Our target is a LuxR family transcriptional regulator from Rhizobium, or possibly a single domain of it.

Here is its sequence: MKIAMLSPFERTCLHWISRGWTVADIALIEGKDTAEIQACVERAVISLNADSVEQALEKMKLTRSD

The site is a mostly helical patch that mixes aromatic, aliphatic and charged side chains. Facing it is an antibody Fv.

Here is the starting Fv: VH: QVQLVQSGAEVKKPGSSVKVSCKASGGTFNNYAISWVRQAPGQGLEWMGWITPIYGTANYAQKFQGRVIITADESSNTAYMELNSLKSEDTAVYYCAKLYNPNKKGRKEPGPITLDIWGQGTMVTVSS VL: DIVLTQTPLSLPVSLGDQASISCRSSQSLVNSDGYTFLHWYLQKPGQSPKLLIYKVSNRASGVPDRFSGSGSGTDFTLKISRVEAEDLGVYFCSQLVFESPMTFGAGTKLELK

This is the structural model for those sequences.
Amino acid sequence: MKIAMLSPFERTCLHWISRGWTVADIALIEGKDTAEIQACVERAVISLNADSVEQALEKMKLTRSD
Amino acid sequence: QVQLVQSGAEVKKPGSSVKVSCKASGGTFNNYAISWVRQAPGQGLEWMGWITPIYGTANYAQKFQGRVIITADESSNTAYMELNSLKSEDTAVYYCAKLYNPNKKGRKEPGPITLDIWGQGTMVTVSS
Amino acid sequence: DIVLTQTPLSLPVSLGDQASISCRSSQSLVNSDGYTFLHWYLQKPGQSPKLLIYKVSNRASGVPDRFSGSGSGTDFTLKISRVEAEDLGVYFCSQLVFESPMTFGAGTKLELK
Repeated sequence: MKIAMLSPFERTCLHWISRGWTVADIALIEGKDTAEIQACVERAVISLNADSVEQALEKMKLTRSD
Repeated sequence: QVQLVQSGAEVKKPGSSVKVSCKASGGTFNNYAISWVRQAPGQGLEWMGWITPIYGTANYAQKFQGRVIITADESSNTAYMELNSLKSEDTAVYYCAKLYNPNKKGRKEPGPITLDIWGQGTMVTVSS
Repeated sequence: DIVLTQTPLSLPVSLGDQASISCRSSQSLVNSDGYTFLHWYLQKPGQSPKLLIYKVSNRASGVPDRFSGSGSGTDFTLKISRVEAEDLGVYFCSQLVFESPMTFGAGTKLELK
């Protein structure tokens, strides 16, 4: 399992999505472009070997106890 | 319910630095974004910057870029604002405040960011 | 930076009066999605500011319906239909539009005649 391969910012983006924030909300609060946030989420999904954002979030929950 | 409690008042000399703390209780600290706003005596409000503790990198107002350092410590649920090279015009009450997005849940559009919970304020006096 | 100009700076009233406070911005506060990011805060004497109105006209939780906000583009108004003693203090408008730093108006002090 490659969950330790997520960058800090990738973890941050998935965290905010799990809280119900939109890509636009994340871009505003983190001071970045919406395209940058979208790309970050896509990379995180791929890095977690997930088929969807929802599956990626489920995998993150299994690794948050560190 | 979220509460923000700040450190006590400070008296500082010009050229020194001050570090104000803001301890959060109630809720999960990594779900917060913490903003710092100051108010000079008899004056309006001035935004300084904010931090999302989960990421740990701050965003600064251009006026304060290079003089202010905003940090967060997840283990103590505490955000910090350090202002360097103090001048007499830095005399103010410094507030921390939680950013709130009132358009959460089911919204796909950008929501406004407002400051819904404020700390009690920390008076910083800069005098020789 | 977006400048918010409030008028008047001081507003003397009697209890029960209607009060009206203006906020004018140096540029449009409407984003590309049509939302207007103009907010109002009240700072009572000796207290921290509290959110009163967000996105022009939406009352924050616990805010009485005697408070109303209106406006569009660059011109905004906060009205209090019947001023109560607890409404006294300084009212600030504020904005946070994408790519601009958060800014505040200079404040309007609502005070007894």

Numbering runs sequentially along each chain. Binder residues carry a VH or VL label, and unlabelled residues belong to the target. At the start, CDR-H1 meets His15 and Arg19, CDR-H2 covers Trp16, Ile29 and Glu30, CDR-H3 reaches Trp21 and Asp25, and CDR-L3 rests on Leu28. Every structure and binding outcome here is computed, not measured. Each candidate is built on the best design so far, which we call the baseline, and compared with it.

## Candidate 1: VH N101I

We begin in CDR-H3, where VH Asn101 lies against Trp21. If N101I is engineered into this binder, the target is predicted to find it a looser partner. No reliable pose emerges, so contacts cannot tell us why, and we keep the starting design.

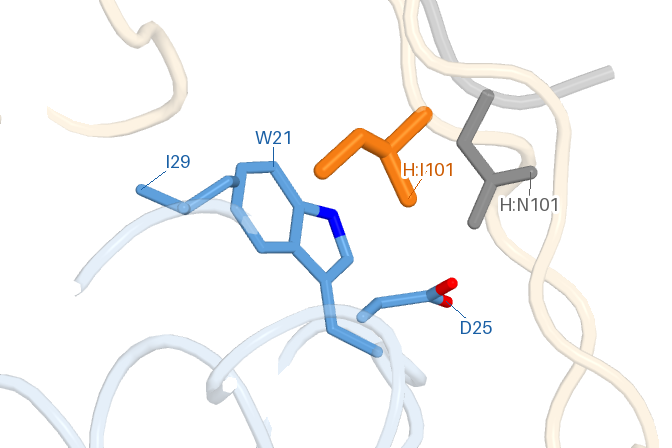
VH N101I beside Trp21, Asp25 and Ile29, with the old side chain gray, the new one orange and the target residues blue. Here and below, any dashes link polar atoms that lie close in one sampled model; only those that persist from model to model count as bonds in the text.

## Candidate 2: VH Y55S and I113M

VH Tyr55 in CDR-H2 leans on Phe9, Thr12 and Glu30, while VH Ile113 in CDR-H3 only grazes Trp21 and Leu28. Together, Y55S and I113M leave the Fv a stronger predicted binder, and both carry forward.

The pose shifts. VH Ser55 hydrogen-bonds to Glu30, and VH Met113 settles against Trp21, Asp25 and Leu28. VH Trp50 also picks up Leu28, and VH Ile54 picks up Thr12. A small hydroxyl plausibly suits the carboxylate, and flexible methionine reaches farther than isoleucine, but we cannot divide the credit.

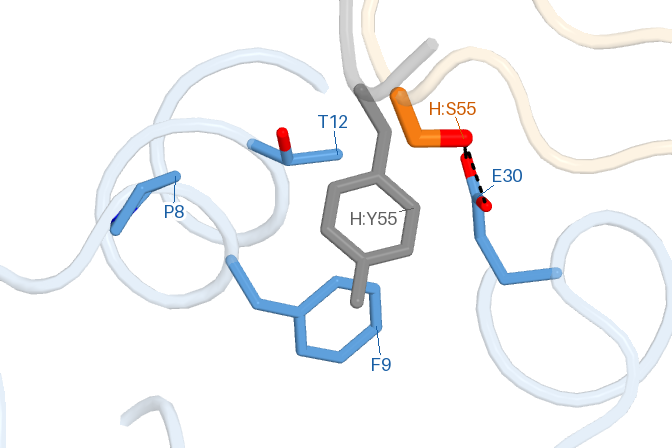
VH Y55S with target Pro8, Phe9, Thr12 and Glu30.

## Candidate 3: VH E109F

VH Glu109 in CDR-H3 just brushes Ala24. With E109F, the binder is likely on par with the baseline in predicted strength, so glutamate stays. The ring only skims Thr22 and Asp25, although VH Asn103 gains a hydrogen bond to Asp25. This position seems too peripheral to matter much.

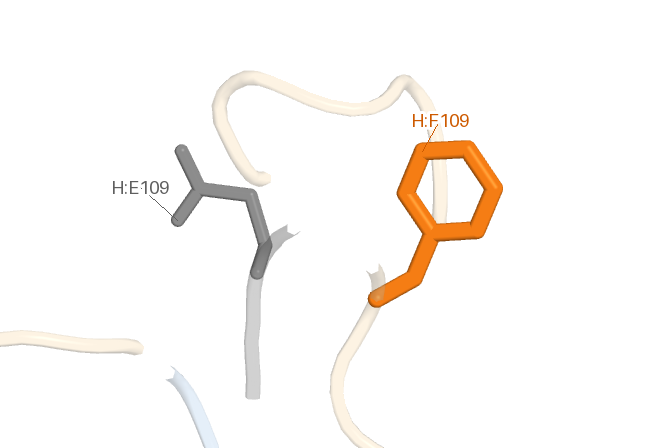
VH E109F, with the old binder laid onto the new pose and no target residue near enough to draw.

## Candidate 4: VH S55Y and N101A

In the baseline, VH Ser55 bonds to Glu30, and VH Asn101 both touches Trp21 and hydrogen-bonds to Asp25. The modelled interaction of the S55Y and N101A variant loses a great deal of strength against the baseline.

There is no trustworthy pose to inspect. Losing small polar partners for the target's acids is a possible cause, but either substitution could be responsible.

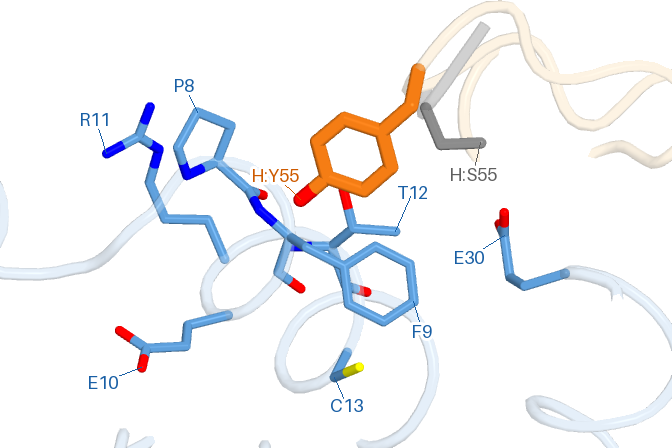
VH S55Y laid onto the earlier design's pose, near target residues including Phe9, Thr12 and Glu30.

## Candidate 5: VH E109Y and G111S

VH Glu109 hardly reaches Ala24, while nearby VH Gly111 bonds to Asp25 through its backbone. If E109Y and G111S go in, we expect the target to find the Fv a looser partner.

In a shifted pose, VH Tyr109 has no stable contact and VH Ser111 merely grazes Asp25. VH Pro102 gains Trp21, but VH Asn101 lets go of Trp21 and Asp25, and VH Ile54 leaves Thr12. The lost bonds to Asp25 may explain the decline, whichever substitution causes it.

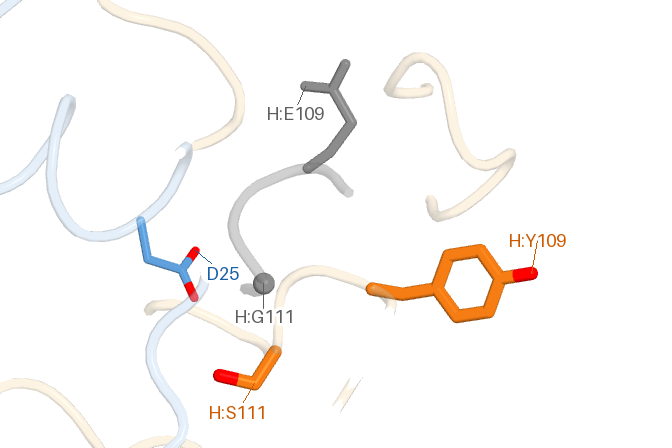
VH G111S and E109Y with target Asp25, the old binder laid onto the new pose.

## Candidate 6: VH I54N and VL F98I

VH Ile54 in CDR-H2 sits against Thr12, His15 and Trp16, and VL Phe98 in CDR-L3 against Leu28. I54N with F98I leaves the Fv a far weaker binder in the prediction. The complex cannot be placed with confidence, so we can only suspect a loss of hydrophobic packing at one or both positions.

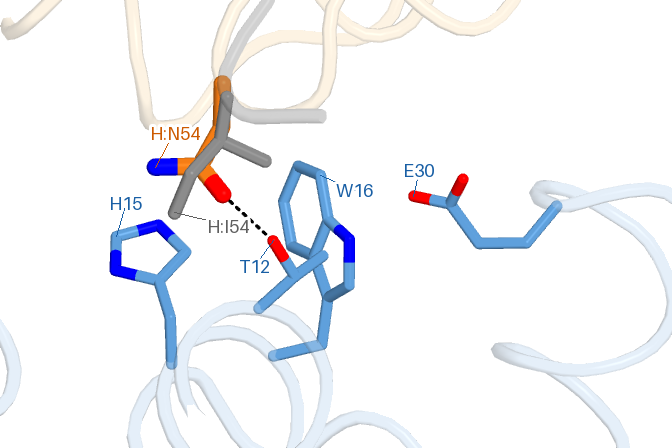
VH I54N with target Thr12, His15, Trp16 and Glu30.

## Candidate 7: VH A33V and N59Q

VH Ala33 in CDR-H1 has no consistent contact in this baseline, and VH Asn59 in CDR-H2 bonds to the Ile29 backbone. With A33V and N59Q, the computed verdict is a much better binder, and this becomes our baseline.

The pose moves, putting VH Val33 against Trp21 and Ile29, and VH Gln59 against Gly31. VH Leu99 gains Trp21, and VH Pro102 gains Gly20 and Trp21. Meanwhile VH Asn101 releases Trp21 and Asp25, and VH Ile54 releases Thr12. The pair probably helps by building a more hydrophobic surround for Trp21.

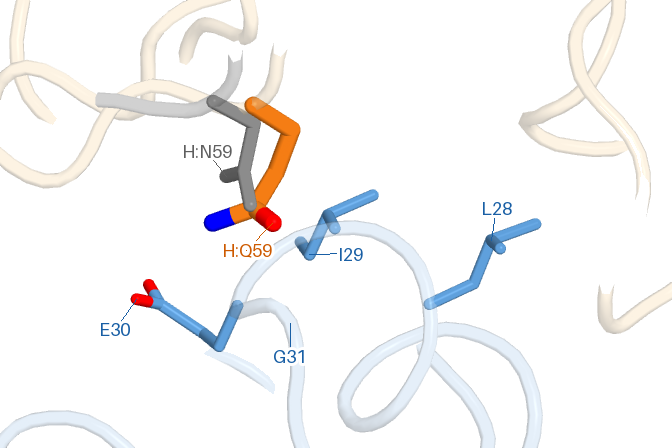
VH N59Q with target Leu28, Ile29, Glu30 and Gly31.

## Candidate 8: VH S55V and Y100W

VH Ser55 still bonds to Glu30, and VH Tyr100 in CDR-H3 lightly touches Trp21. The interaction made by the S55V and Y100W variant loses much of its predicted strength.

VH Val55 meets Thr12 but has no hydroxyl for Glu30. VH Trp100 presses on Trp21, which VH Val33 loses. Hydrogen bonds from VH Asn30 to His15 and from VH Trp50 to Ile29 disappear. New ones from VH Gln59 and VH Arg107 to the target backbone apparently cannot compensate.

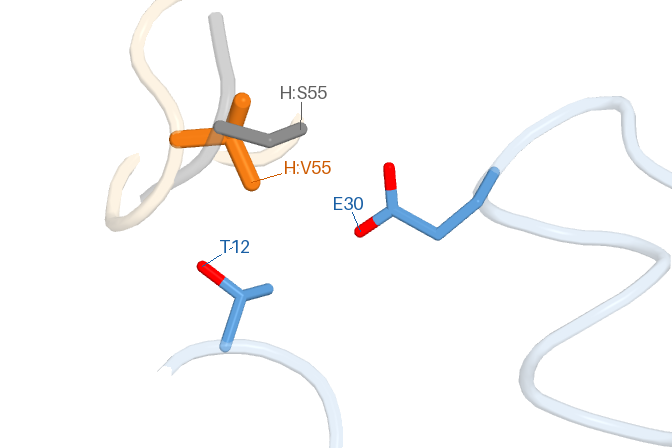
VH S55V with target Thr12 and Glu30.

## Candidate 9: VH N31G

VH Asn31 in CDR-H1 hydrogen-bonds to His15 and lies along Arg19. Engineer in N31G, and the target is predicted to find a looser partner. Glycine scarcely touches Trp16 and Arg19, and VH Gln59 slips off Gly31. The asparagine side chain evidently supplies useful bonding and packing.

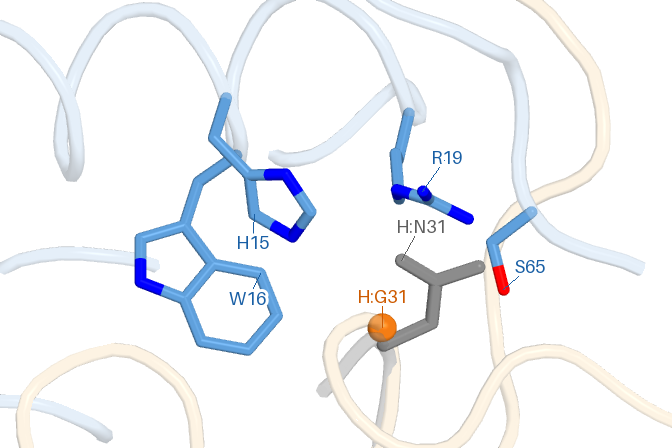
VH N31G with target His15, Trp16, Arg19 and Ser65.

## Candidate 10: VH I54S

VH Ile54 now rests on His15 and Trp16. I54S leaves the Fv a weaker binder in the model, with serine making only faint contact with Trp16. These rings seem to prefer a sizeable nonpolar neighbor, which also fits the asparagine result in candidate 6.

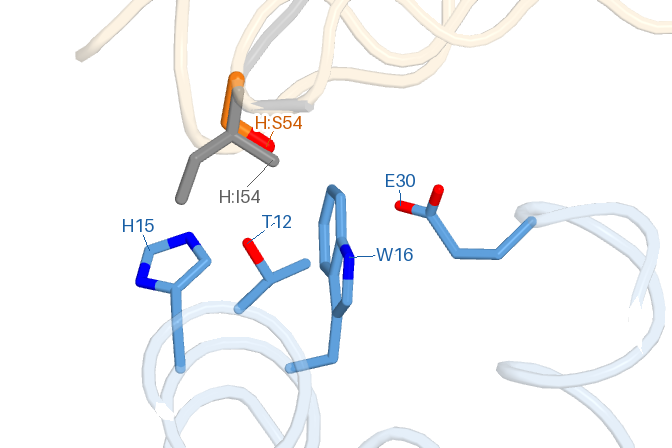
VH I54S with target Thr12, His15, Trp16 and Glu30.

## Candidate 11: VH W50Y and M113I

VH Trp50 in CDR-H2 covers Leu28 and Ile29 and bonds to the Ile29 backbone, while VH Met113 contacts Asp25 and Leu28. With W50Y and M113I, we expect a far poorer binder than the baseline.

VH Tyr50 still touches Ile29 but bonds to the Leu28 backbone, and VH Ile113 meets Trp21 and Asp25. VH Asn101 regains Trp21 and VH Gly111 regains Asp25, yet VH Val33 and VH Leu99 lose Trp21, and VH Pro102 loses Gly20. Thinner packing around Leu28 and Trp21 is the likely joint cost.

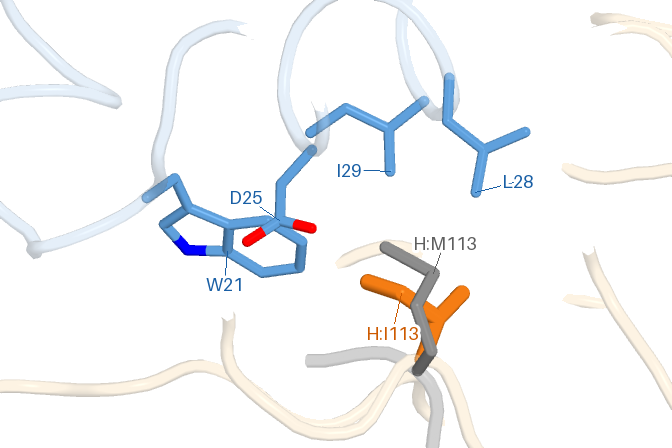
VH M113I with target Trp21, Asp25, Leu28 and Ile29.

## Candidate 12: VH Q59N

VH Gln59 lies against Gly31, and Q59N restores the original residue. This variant's computed interaction keeps about the strength of the baseline, so glutamine stays.

Asparagine recovers its bond to the Ile29 backbone, and either amide seems to serve. That points to VH A33V as the main source of the gain in candidate 7.

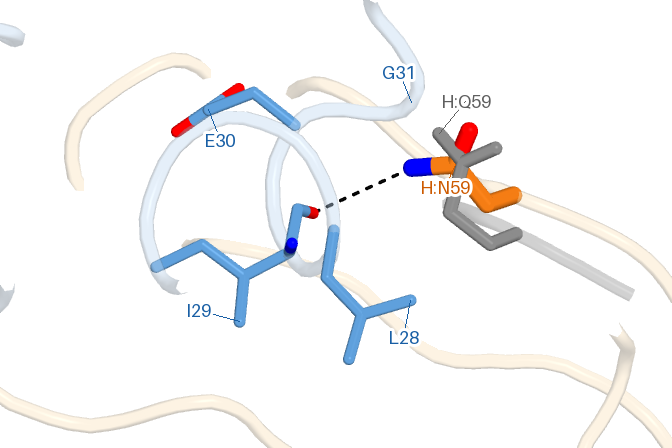
VH Q59N with target Leu28, Ile29, Glu30 and Gly31.

## Candidate 13: VH K105V

VH Lys105 in CDR-H3 hydrogen-bonds to the Ser18 backbone. If K105V is introduced, the target is expected to find an essentially unchanged partner, and we retain lysine. Valine just skims Ile17, Ser18 and Gly20, suggesting that the bond is dispensable.

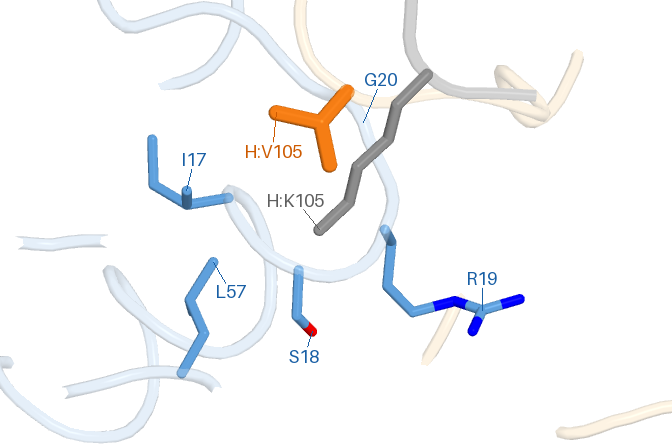
VH K105V with target Ile17, Ser18, Arg19, Gly20 and Leu57.

## Candidate 14: VH T57L

VH Thr57 in CDR-H2 makes glancing contact with Glu30. T57L leaves the Fv about equally good in predicted binding, and the baseline stands. Leucine only brushes Phe9, Glu30 and Lys32, probably burying too little surface to help.

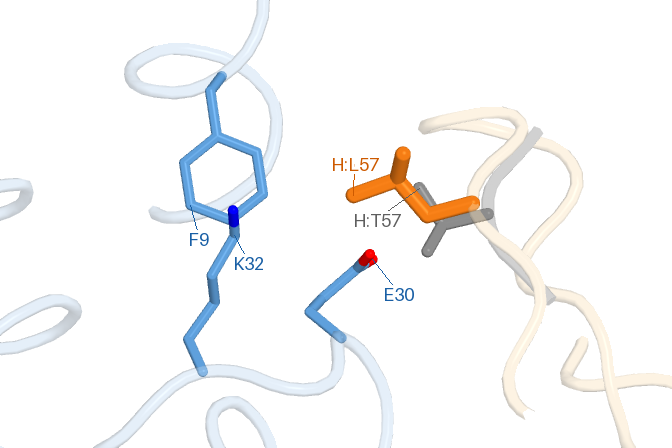
VH T57L with target Phe9, Glu30 and Lys32.

## Candidate 15: VH V33A and VL L96Y

VH Val33 bridges Trp21 and Ile29, and VL Leu96 in CDR-L3 touches Leu28. With V33A and L96Y, the prediction is a much poorer binder than the baseline.

VH Ala33 holds only Ile29, and VH Leu99 loses Trp21 too, although VL Tyr96 keeps Leu28 and VH Met113 gains Ile29. This fits a role for valine in organizing the packing, but the bulky tyrosine may share the blame.

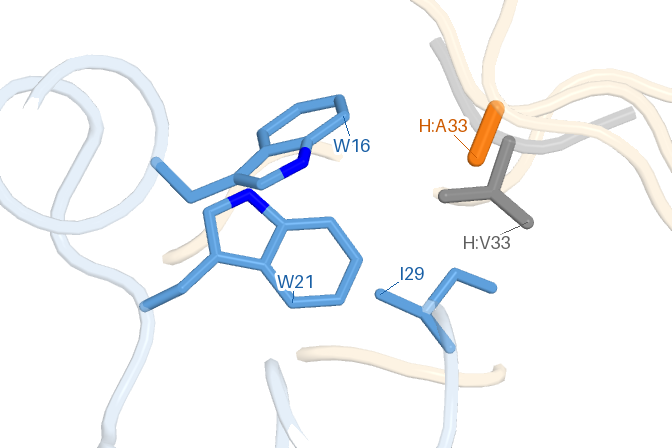
VH V33A with target Trp16, Trp21 and Ile29.

## Candidate 16: VH G111A

In this baseline, VH Gly111 has no lasting contact with the target. The modelled interaction of the G111A variant gains strength over the baseline, and we keep it.

VH Ala111 nestles against Trp21 and bonds to Asp25 through its backbone. VH Val33 loses Trp21, and VH Lys104 comes against Arg19 despite their like charges. The methyl group may add packing while steadying the loop. Serine makes no such contacts in candidate 5, but it is polar and comes with another substitution on an earlier baseline.

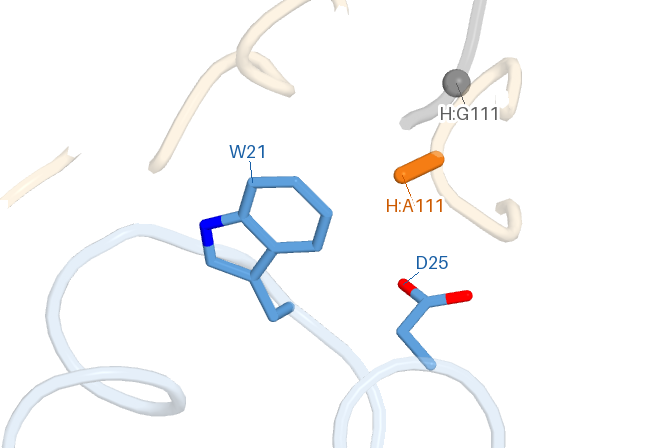
VH G111A with target Trp21 and Asp25.

## What this target wants

Candidate 16 is the best design overall, predicted to bind far better than the start. It carries A33V, Y55S, N59Q, G111A and I113M, all in VH.

Here is its sequence: VH: QVQLVQSGAEVKKPGSSVKVSCKASGGTFNNYVISWVRQAPGQGLEWMGWITPISGTAQYAQKFQGRVIITADESSNTAYMELNSLKSEDTAVYYCAKLYNPNKKGRKEPAPMTLDIWGQGTMVTVSS VL: DIVLTQTPLSLPVSLGDQASISCRSSQSLVNSDGYTFLHWYLQKPGQSPKLLIYKVSNRASGVPDRFSGSGSGTDFTLKISRVEAEDLGVYFCSQLVFESPMTFGAGTKLELK

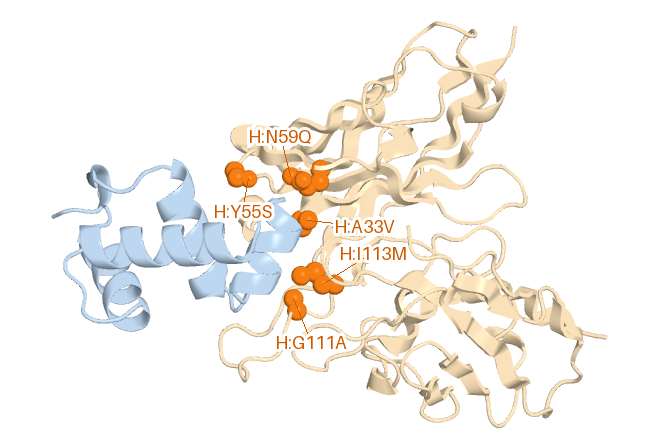
The final complex, with the target pale blue, the binder pale orange and side chains that differ from the start as orange spheres.

The predictions favor close hydrophobic cover over Trp21, Leu28 and Ile29. That means valine at VH 33, tryptophan at VH 50, a small alanine at VH 111 and a flexible methionine at VH 113, supported by VH Leu99, VH Pro102 and VL Leu96. Around His15 and Trp16, they favor nonpolar VH Ile54 beside hydrogen-bonding VH Asn31. Glu30 pairs with the small hydroxyl side chains of VH Thr52 and VH Ser55. Either amide suits VH 59, and VH 57, 105 and 109 tolerate the single substitutions tried.

The predictions argue against stripping the side chain from VH 31, making VH 54 small and polar, or placing isoleucine at VH 101. From paired substitutions only, they also caution against shrinking VH 33 or VH 50, replacing VH Ser55 or VH Met113, and adding bulk at VH 100 or VL 96.